# Substitutions in a minibinder against a GIY-YIG domain-containing protein

Target, a GIY-YIG domain-containing protein from Eubacteriales: MGSRNEIRAEKEWEDMNYTYILKCSDETLYTGWTNDLEKRINAHNAGKGAKYTKNRRPVELAYYEEFATKEEAMSREYAIKQLTRRKKEELIKKGHPGIQFGT

Starting minibinder, 74 residues: ESPVELLRKYRVKHLPLDLRRIKGEYYMFAMVIFQVSKTNWKVERFKFNLNSKKQLKEFIEFIKVYREVIKAQQ

Computed backbone of the complex, before any changes:
Amino acid sequence: MGSRNEIRAEKEWEDMNYTYILKCSDETLYTGWTNDLEKRINAHNAGKGAKYTKNRRPVELAYYEEFATKEEAMSREYAIKQLTRRKKEELIKKGHPGIQFGT
Amino acid sequence: ESPVELLRKYRVKHLPLDLRRIKGEYYMFAMVIFQVSKTNWKVERFKFNLNSKKQLKEFIEFIKVYREVIKAQQ
């Protein structure tokens, strides 16, 4: 009972969408969107993610942004894809716009 | 596994925190992104009600341990 209620509450607050950048094994960058970061990153590393990343495994999550809607995440994905490599690297260096505890 | 145990178990890559007010109470949402292995990643989500004395204490301990872990990963 309690854990089922906790799971529902968490899902209601975790219905987020993500735009992300992966760093591939050849140092190239791949941009995508997903509603499930864990599943998507692991799919890329299993060769089930995208044609581009299949031969460039392993991939690492380098950057992401959160959005309430799929449409926002897809729009941001398109915008990031238009950026130069240097601009993408600037996003990665600055990190997520929220509070970050990284190296 | 508890939030602290997970922090000590895997390599933490990202820990975004998001403060939200829901029905008059303040919650800290933590999304912890781990690299379990070269090819395997894990995302865990934790929620701390900051109006709860117990959960606030748990959150403070969680952040304390996170800072220790990332320092050790340097």

The site spanned target helices and strands. Binder strand 1 paired with the backbone of target I99, strand 2 covered target W13, L61 and Y64, and strand 3 lay against the target helix carrying E38, I41 and N42. All structures and binding outcomes here were predicted from modeled interfaces, and none was measured.

## L15→W and Y66→V

Binder L15, in strand 1, grazed target I99 and Q100, while binder Y66, in helix 2, grazed target F101. Predicted affinity was essentially unchanged, and the starting design was kept. W15 only brushed target F101, and V66 had no lasting contact.

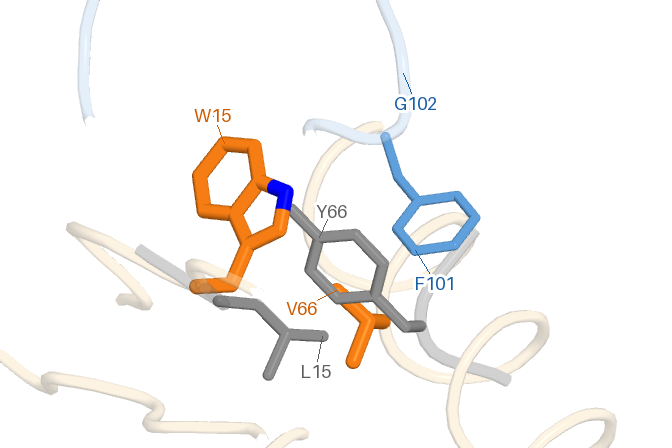
L15→W and Y66→V near target F101 and G102, with old side chains gray, new ones orange and target residues blue. In every panel, a dashed line is a polar contact in that particular model; some don't hold up in repeat predictions, and the text doesn't count them.

## W41→E

In strand 3, binder W41 rested against target I41, E60 and L61, and its backbone hydrogen-bonded to target N42. The mutant was strongly disfavored by the calculation and could not be placed reliably. Glutamate probably sacrificed broad packing while bringing like charge near target E60.

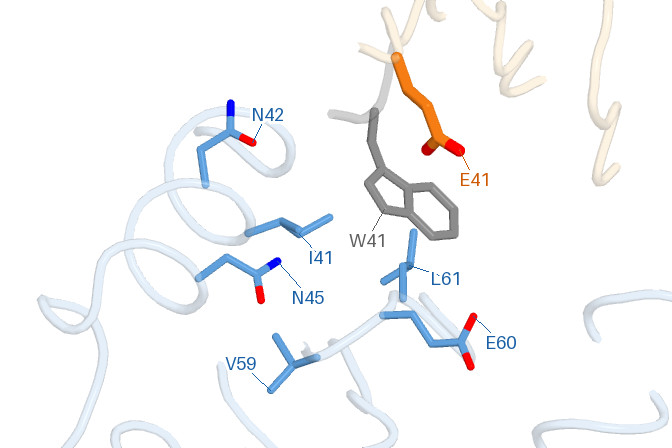
W41→E with target I41, N42, E60 and L61.

## K38→Y

Binder loop residue K38 lightly touched target N45, P58 and V59. The mutant was predicted to bind about as well as the start and was set aside. Tyrosine merely skimmed target N45 and P58, apparently finding little surface to cover.

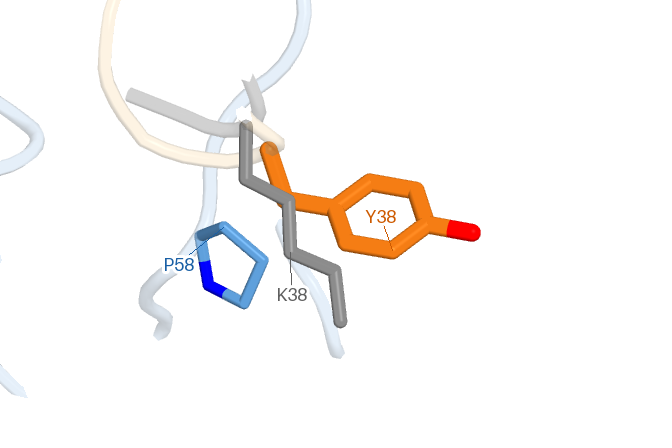
K38→Y beside target P58.

## P16→W

Binder P16, in strand 1, lay against target Y64. The calculation showed no real preference, so proline stayed. Tryptophan reached target R8, W13, E66 and Q100 in a shifted pose, but this wider contact brought no predicted benefit.

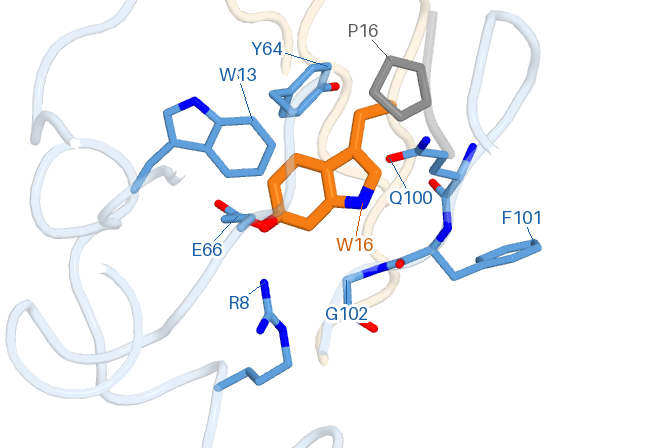
P16→W among target R8, W13, Y64, E66 and Q100.

## V43→E

Binder V43, in strand 3, met target E38 through packing and a backbone hydrogen bond. Predicted affinity decreased sharply, and no dependable pose emerged. Repulsion from target E38 may have contributed, as may the loss of a strand-favoring, β-branched residue.

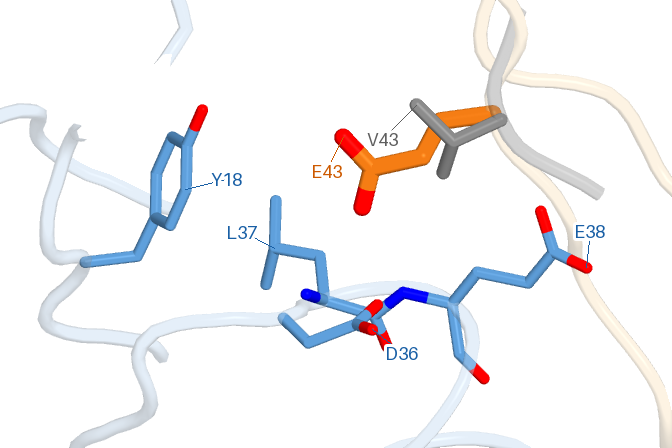
V43→E, overlaid on the earlier pose, with target Y18, D36, L37 and E38.

## W41→H

Histidine replaced the binder tryptophan that spanned target I41, E60 and L61. This mutant was a far poorer predicted binder, with an uncertain placement. A smaller, more polar ring was apparently no substitute for the indole.

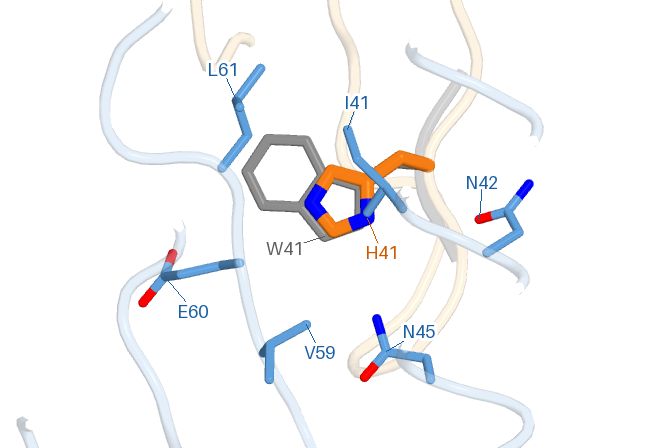
W41→H with target I41, N42, E60 and L61.

## Q74→L

The binder's C-terminal Q74 had no persistent target contact. Predicted binding held level, and the substitution was not kept. Leucine likewise found no steady partner.

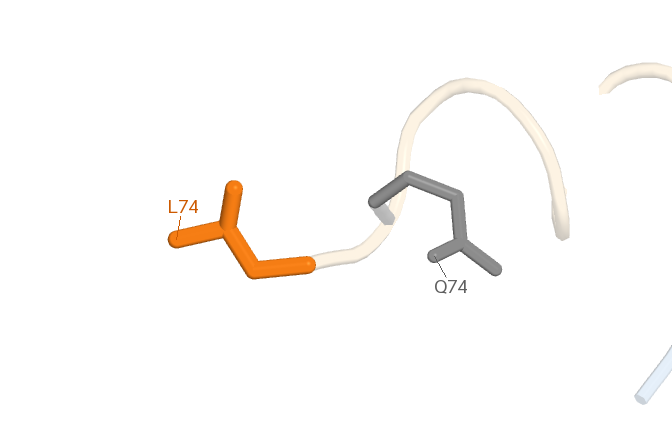
Q74→L, with the old binder overlaid on the new pose and no target residue nearby.

## V43→R

Arginine replaced the binder valine lying against target E38. The mutant was predicted to bind much more weakly and lacked a reliable pose. Since both charges were disfavored here, the position probably depended on valine's compact, nonpolar shape.

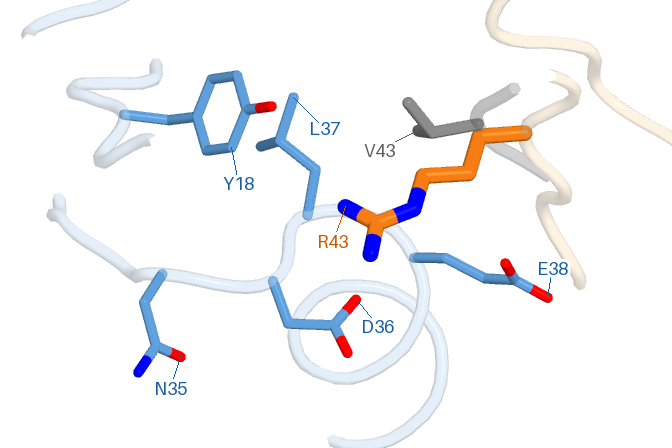
V43→R near target Y18, D36, L37 and E38.

## Q74→V

Valine took the place of the unengaged binder Q74. The calculation rated it alongside the start, which was retained. V74 stayed clear of the target, and a new salt bridge between binder K47 and target E10 brought no evident advantage.

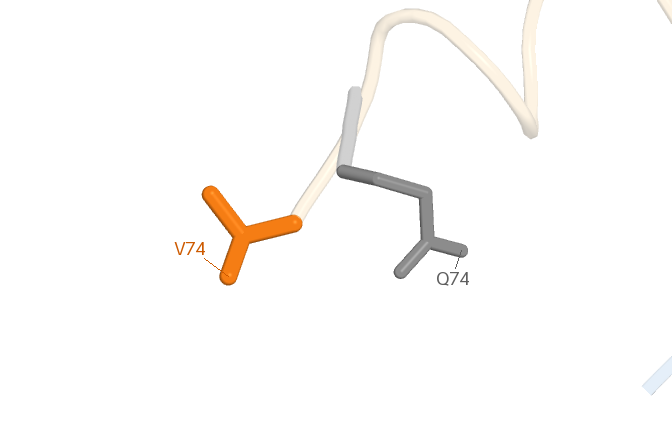
Q74→V, with the old binder overlaid on the new pose and no target residue in range.

## Q74→N

This substitution shortened the amide side chain of binder Q74, which lacked a steady partner. Predicted affinity hardly moved, and glutamine stayed. Asparagine formed no stable contact either, suggesting that the terminus lay outside the working interface.

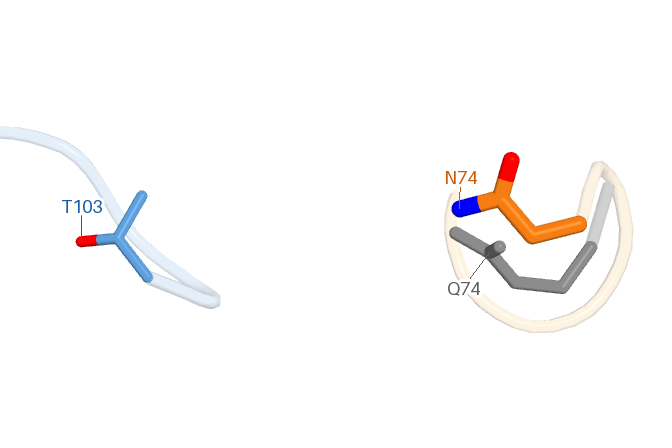
Q74→N near target T103.

## I33→F and K42→N

Binder I33, in strand 2, sat against target L61 and Y64, while binder K42, in strand 3, grazed target E38. The pair was heavily disfavored by the calculation, leaving no trustworthy pose. Phenylalanine may have crowded a closely fitted patch, but neither substitution was tested alone.

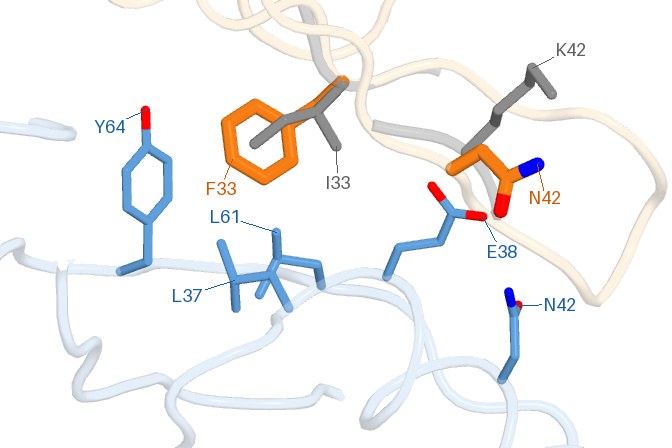
I33→F and K42→N, overlaid on the earlier pose, with target E38, N42, L61 and Y64.

## Y66→L

Binder Y66 made only glancing contact with target F101. The mutant was predicted to bind more tightly and became the best design so far.

Leucine settled against target F101 as the pose shifted. Binder H14 gained packing with target L61, binder L17 lost its contact with target F101, and binder D18 no longer sat near the like-charged target E66. Leucine may have fitted the ring better than tyrosine while reaching farther than valine, although valine had been tried only alongside L15→W.

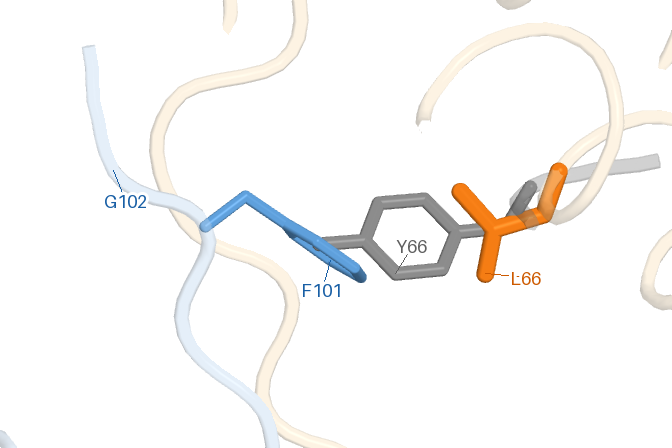
Y66→L beside target F101 and G102.

## L17→K and I70→L

In the design carrying L66, binder L17 in strand 1 contacted target I99, and binder I70 in helix 2 contacted target F101. The double mutant was a comparable predicted binder and was dropped. K17 lay against target Y64 and hydrogen-bonded to its backbone, perhaps an even trade, while L70 preserved the contact with target F101.

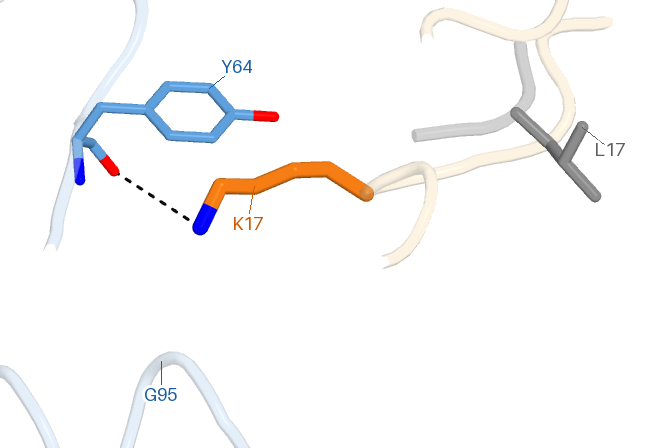
L17→K near target Y64 and G95, with the old binder overlaid on the new pose.

## P16→R

Binder P16 now touched target Y64 and H96. Predicted affinity increased greatly, and R16 joined L66 in the best design so far.

Arginine packed against target E66 and formed a salt bridge with it, while binder R45 gained contact with target E14. Tryptophan had also reached that same E66 in the starting background, without benefit, so charge pairing was the likelier explanation than size.

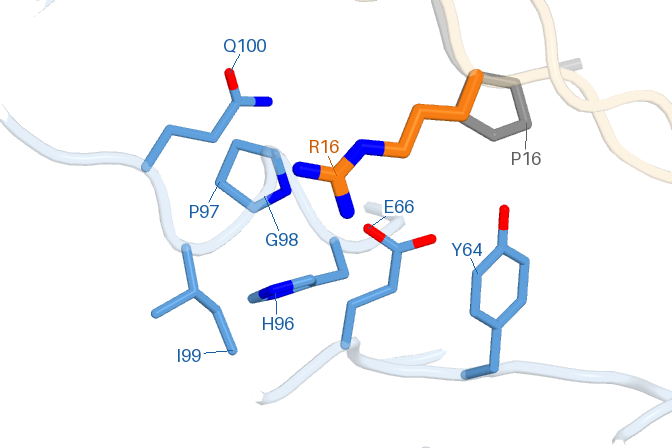
P16→R with target Y64, E66 and H96.

## R20→K

Binder R20, in strand 1, leaned on target A9. The calculation was indifferent, and arginine was retained. Lysine only skimmed target A9 and W13. Gains elsewhere, including a backbone hydrogen bond between binder L15 and target I99, may have compensated.

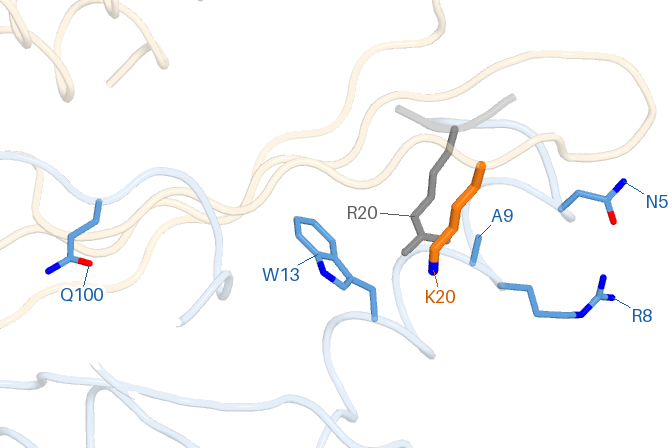
R20→K near target N5, R8, A9 and W13.

## D18→L

Binder D18, in strand 1, brushed target Q100. Predicted binding was similar, so the substitution was not carried forward. Leucine had no lasting target contact. Removing the acid probably offered little, because it had already moved away from target E66.

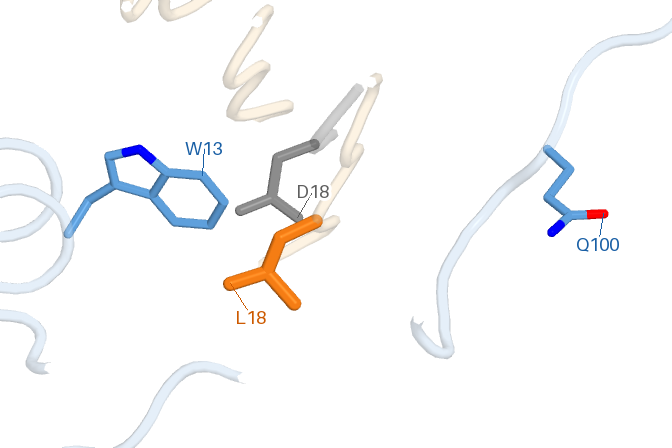
D18→L with target W13 and Q100.

## R20→Q and W41→V

Binder R20 contacted target A9, and binder W41 covered target I41, E60 and L61. The mutant was predicted to bind far more weakly than the best design so far.

In a shifted pose, Q20 only grazed target A9. V41 kept target I41 and the backbone hydrogen bond to target N42, but lost target E60 and L61. Binder H14 also let go of target L61. The earlier single substitutions at position 41 pointed to the missing indole as the likely cause, though R20→Q was not isolated.

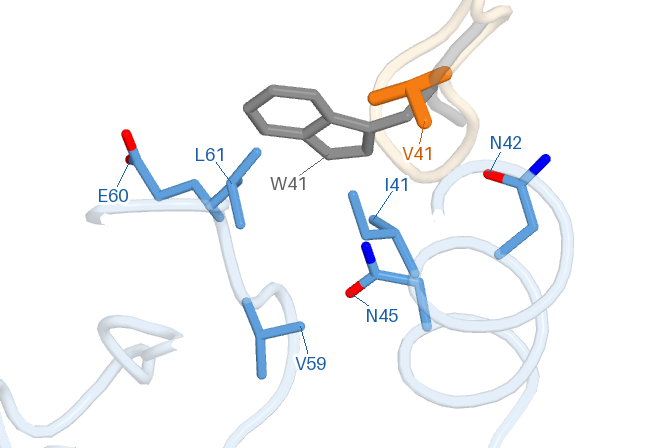
W41→V with target I41, N42, E60 and L61.

## F29→G and F46→Y

Binder F29, in strand 2, lay against target W13, which binder F46, in strand 3, touched lightly. Predicted affinity stayed about level, and both phenylalanines were kept. G29 scarcely reached target W13, and Y46 had no steady contact. Binder M31 also lost that ring, but binder R20 and K47 moved onto it, possibly making up the difference.

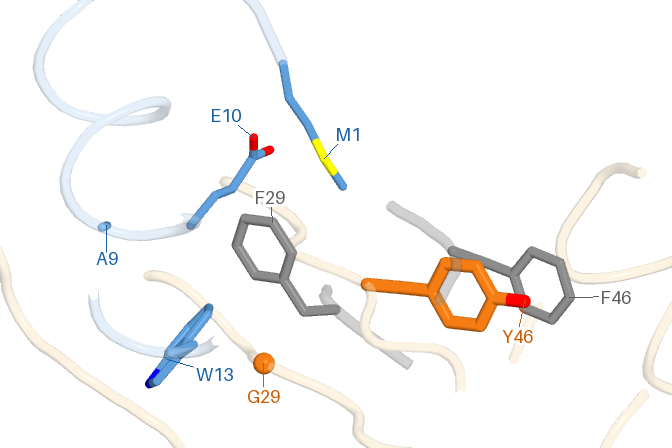
F29→G and F46→Y near target A9, E10 and W13.

## H14→F and N40→K

Binder H14, in strand 1, contacted target L61 and Y64 and hydrogen-bonded to the backbone of that leucine. Binder N40, in strand 3, hydrogen-bonded to target N42. The pair was favored by the calculation, and both substitutions were carried forward.

Both hydrogen bonds disappeared, and K40 only brushed target N42. However, F14 nestled among target L61, A62, Y64 and Q100. Binder K13 and L15 gained backbone pairing with target F101 and I99, respectively, and binder V12 met target F101. Broader nonpolar packing and better strand pairing plausibly outweighed the lost bonds, but neither substitution could be credited alone.

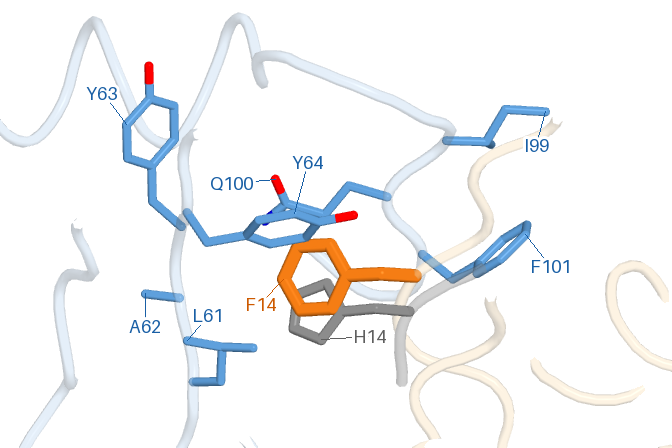
H14→F among target L61, A62, Y64 and Q100.

## The design with H14→F, P16→R, N40→K and Y66→L

The best design overall was a far better predicted binder than the start, with a confidently modeled interface.

Final sequence: ESPVELLRKYRVKFLRLDLRRIKGEYYMFAMVIFQVSKTKWKVERFKFNLNSKKQLKEFIEFIKVLREVIKAQQ

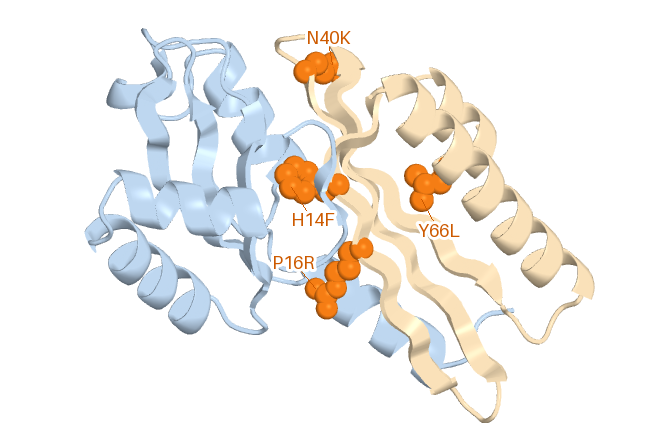
The whole final complex, with the target pale blue, the binder pale orange and the substituted side chains as orange spheres.

## What this target wants from a binder

The predictions favored a binder whose strand 1 paired with the backbone of target I99 and F101, with nonpolar side chains covering target L61 and Y64. Binder F14, M31 and I33 supplied that cover. Strand 3 called for a large indole at binder position 41, spanning target I41, E60 and L61, and a compact valine at position 43, against target E38.

The clearest single gains in predicted affinity came from arginine at binder position 16, opposite target E66, and leucine at binder position 66, against target F101. Phenylalanine at binder position 14 was favored together with lysine at 40. Binder positions 18, 38 and 74 were indifferent to the substitutions tried.

The calculations argued against shrinking binder W41, placing either charge at binder position 43, or combining I33→F with K42→N.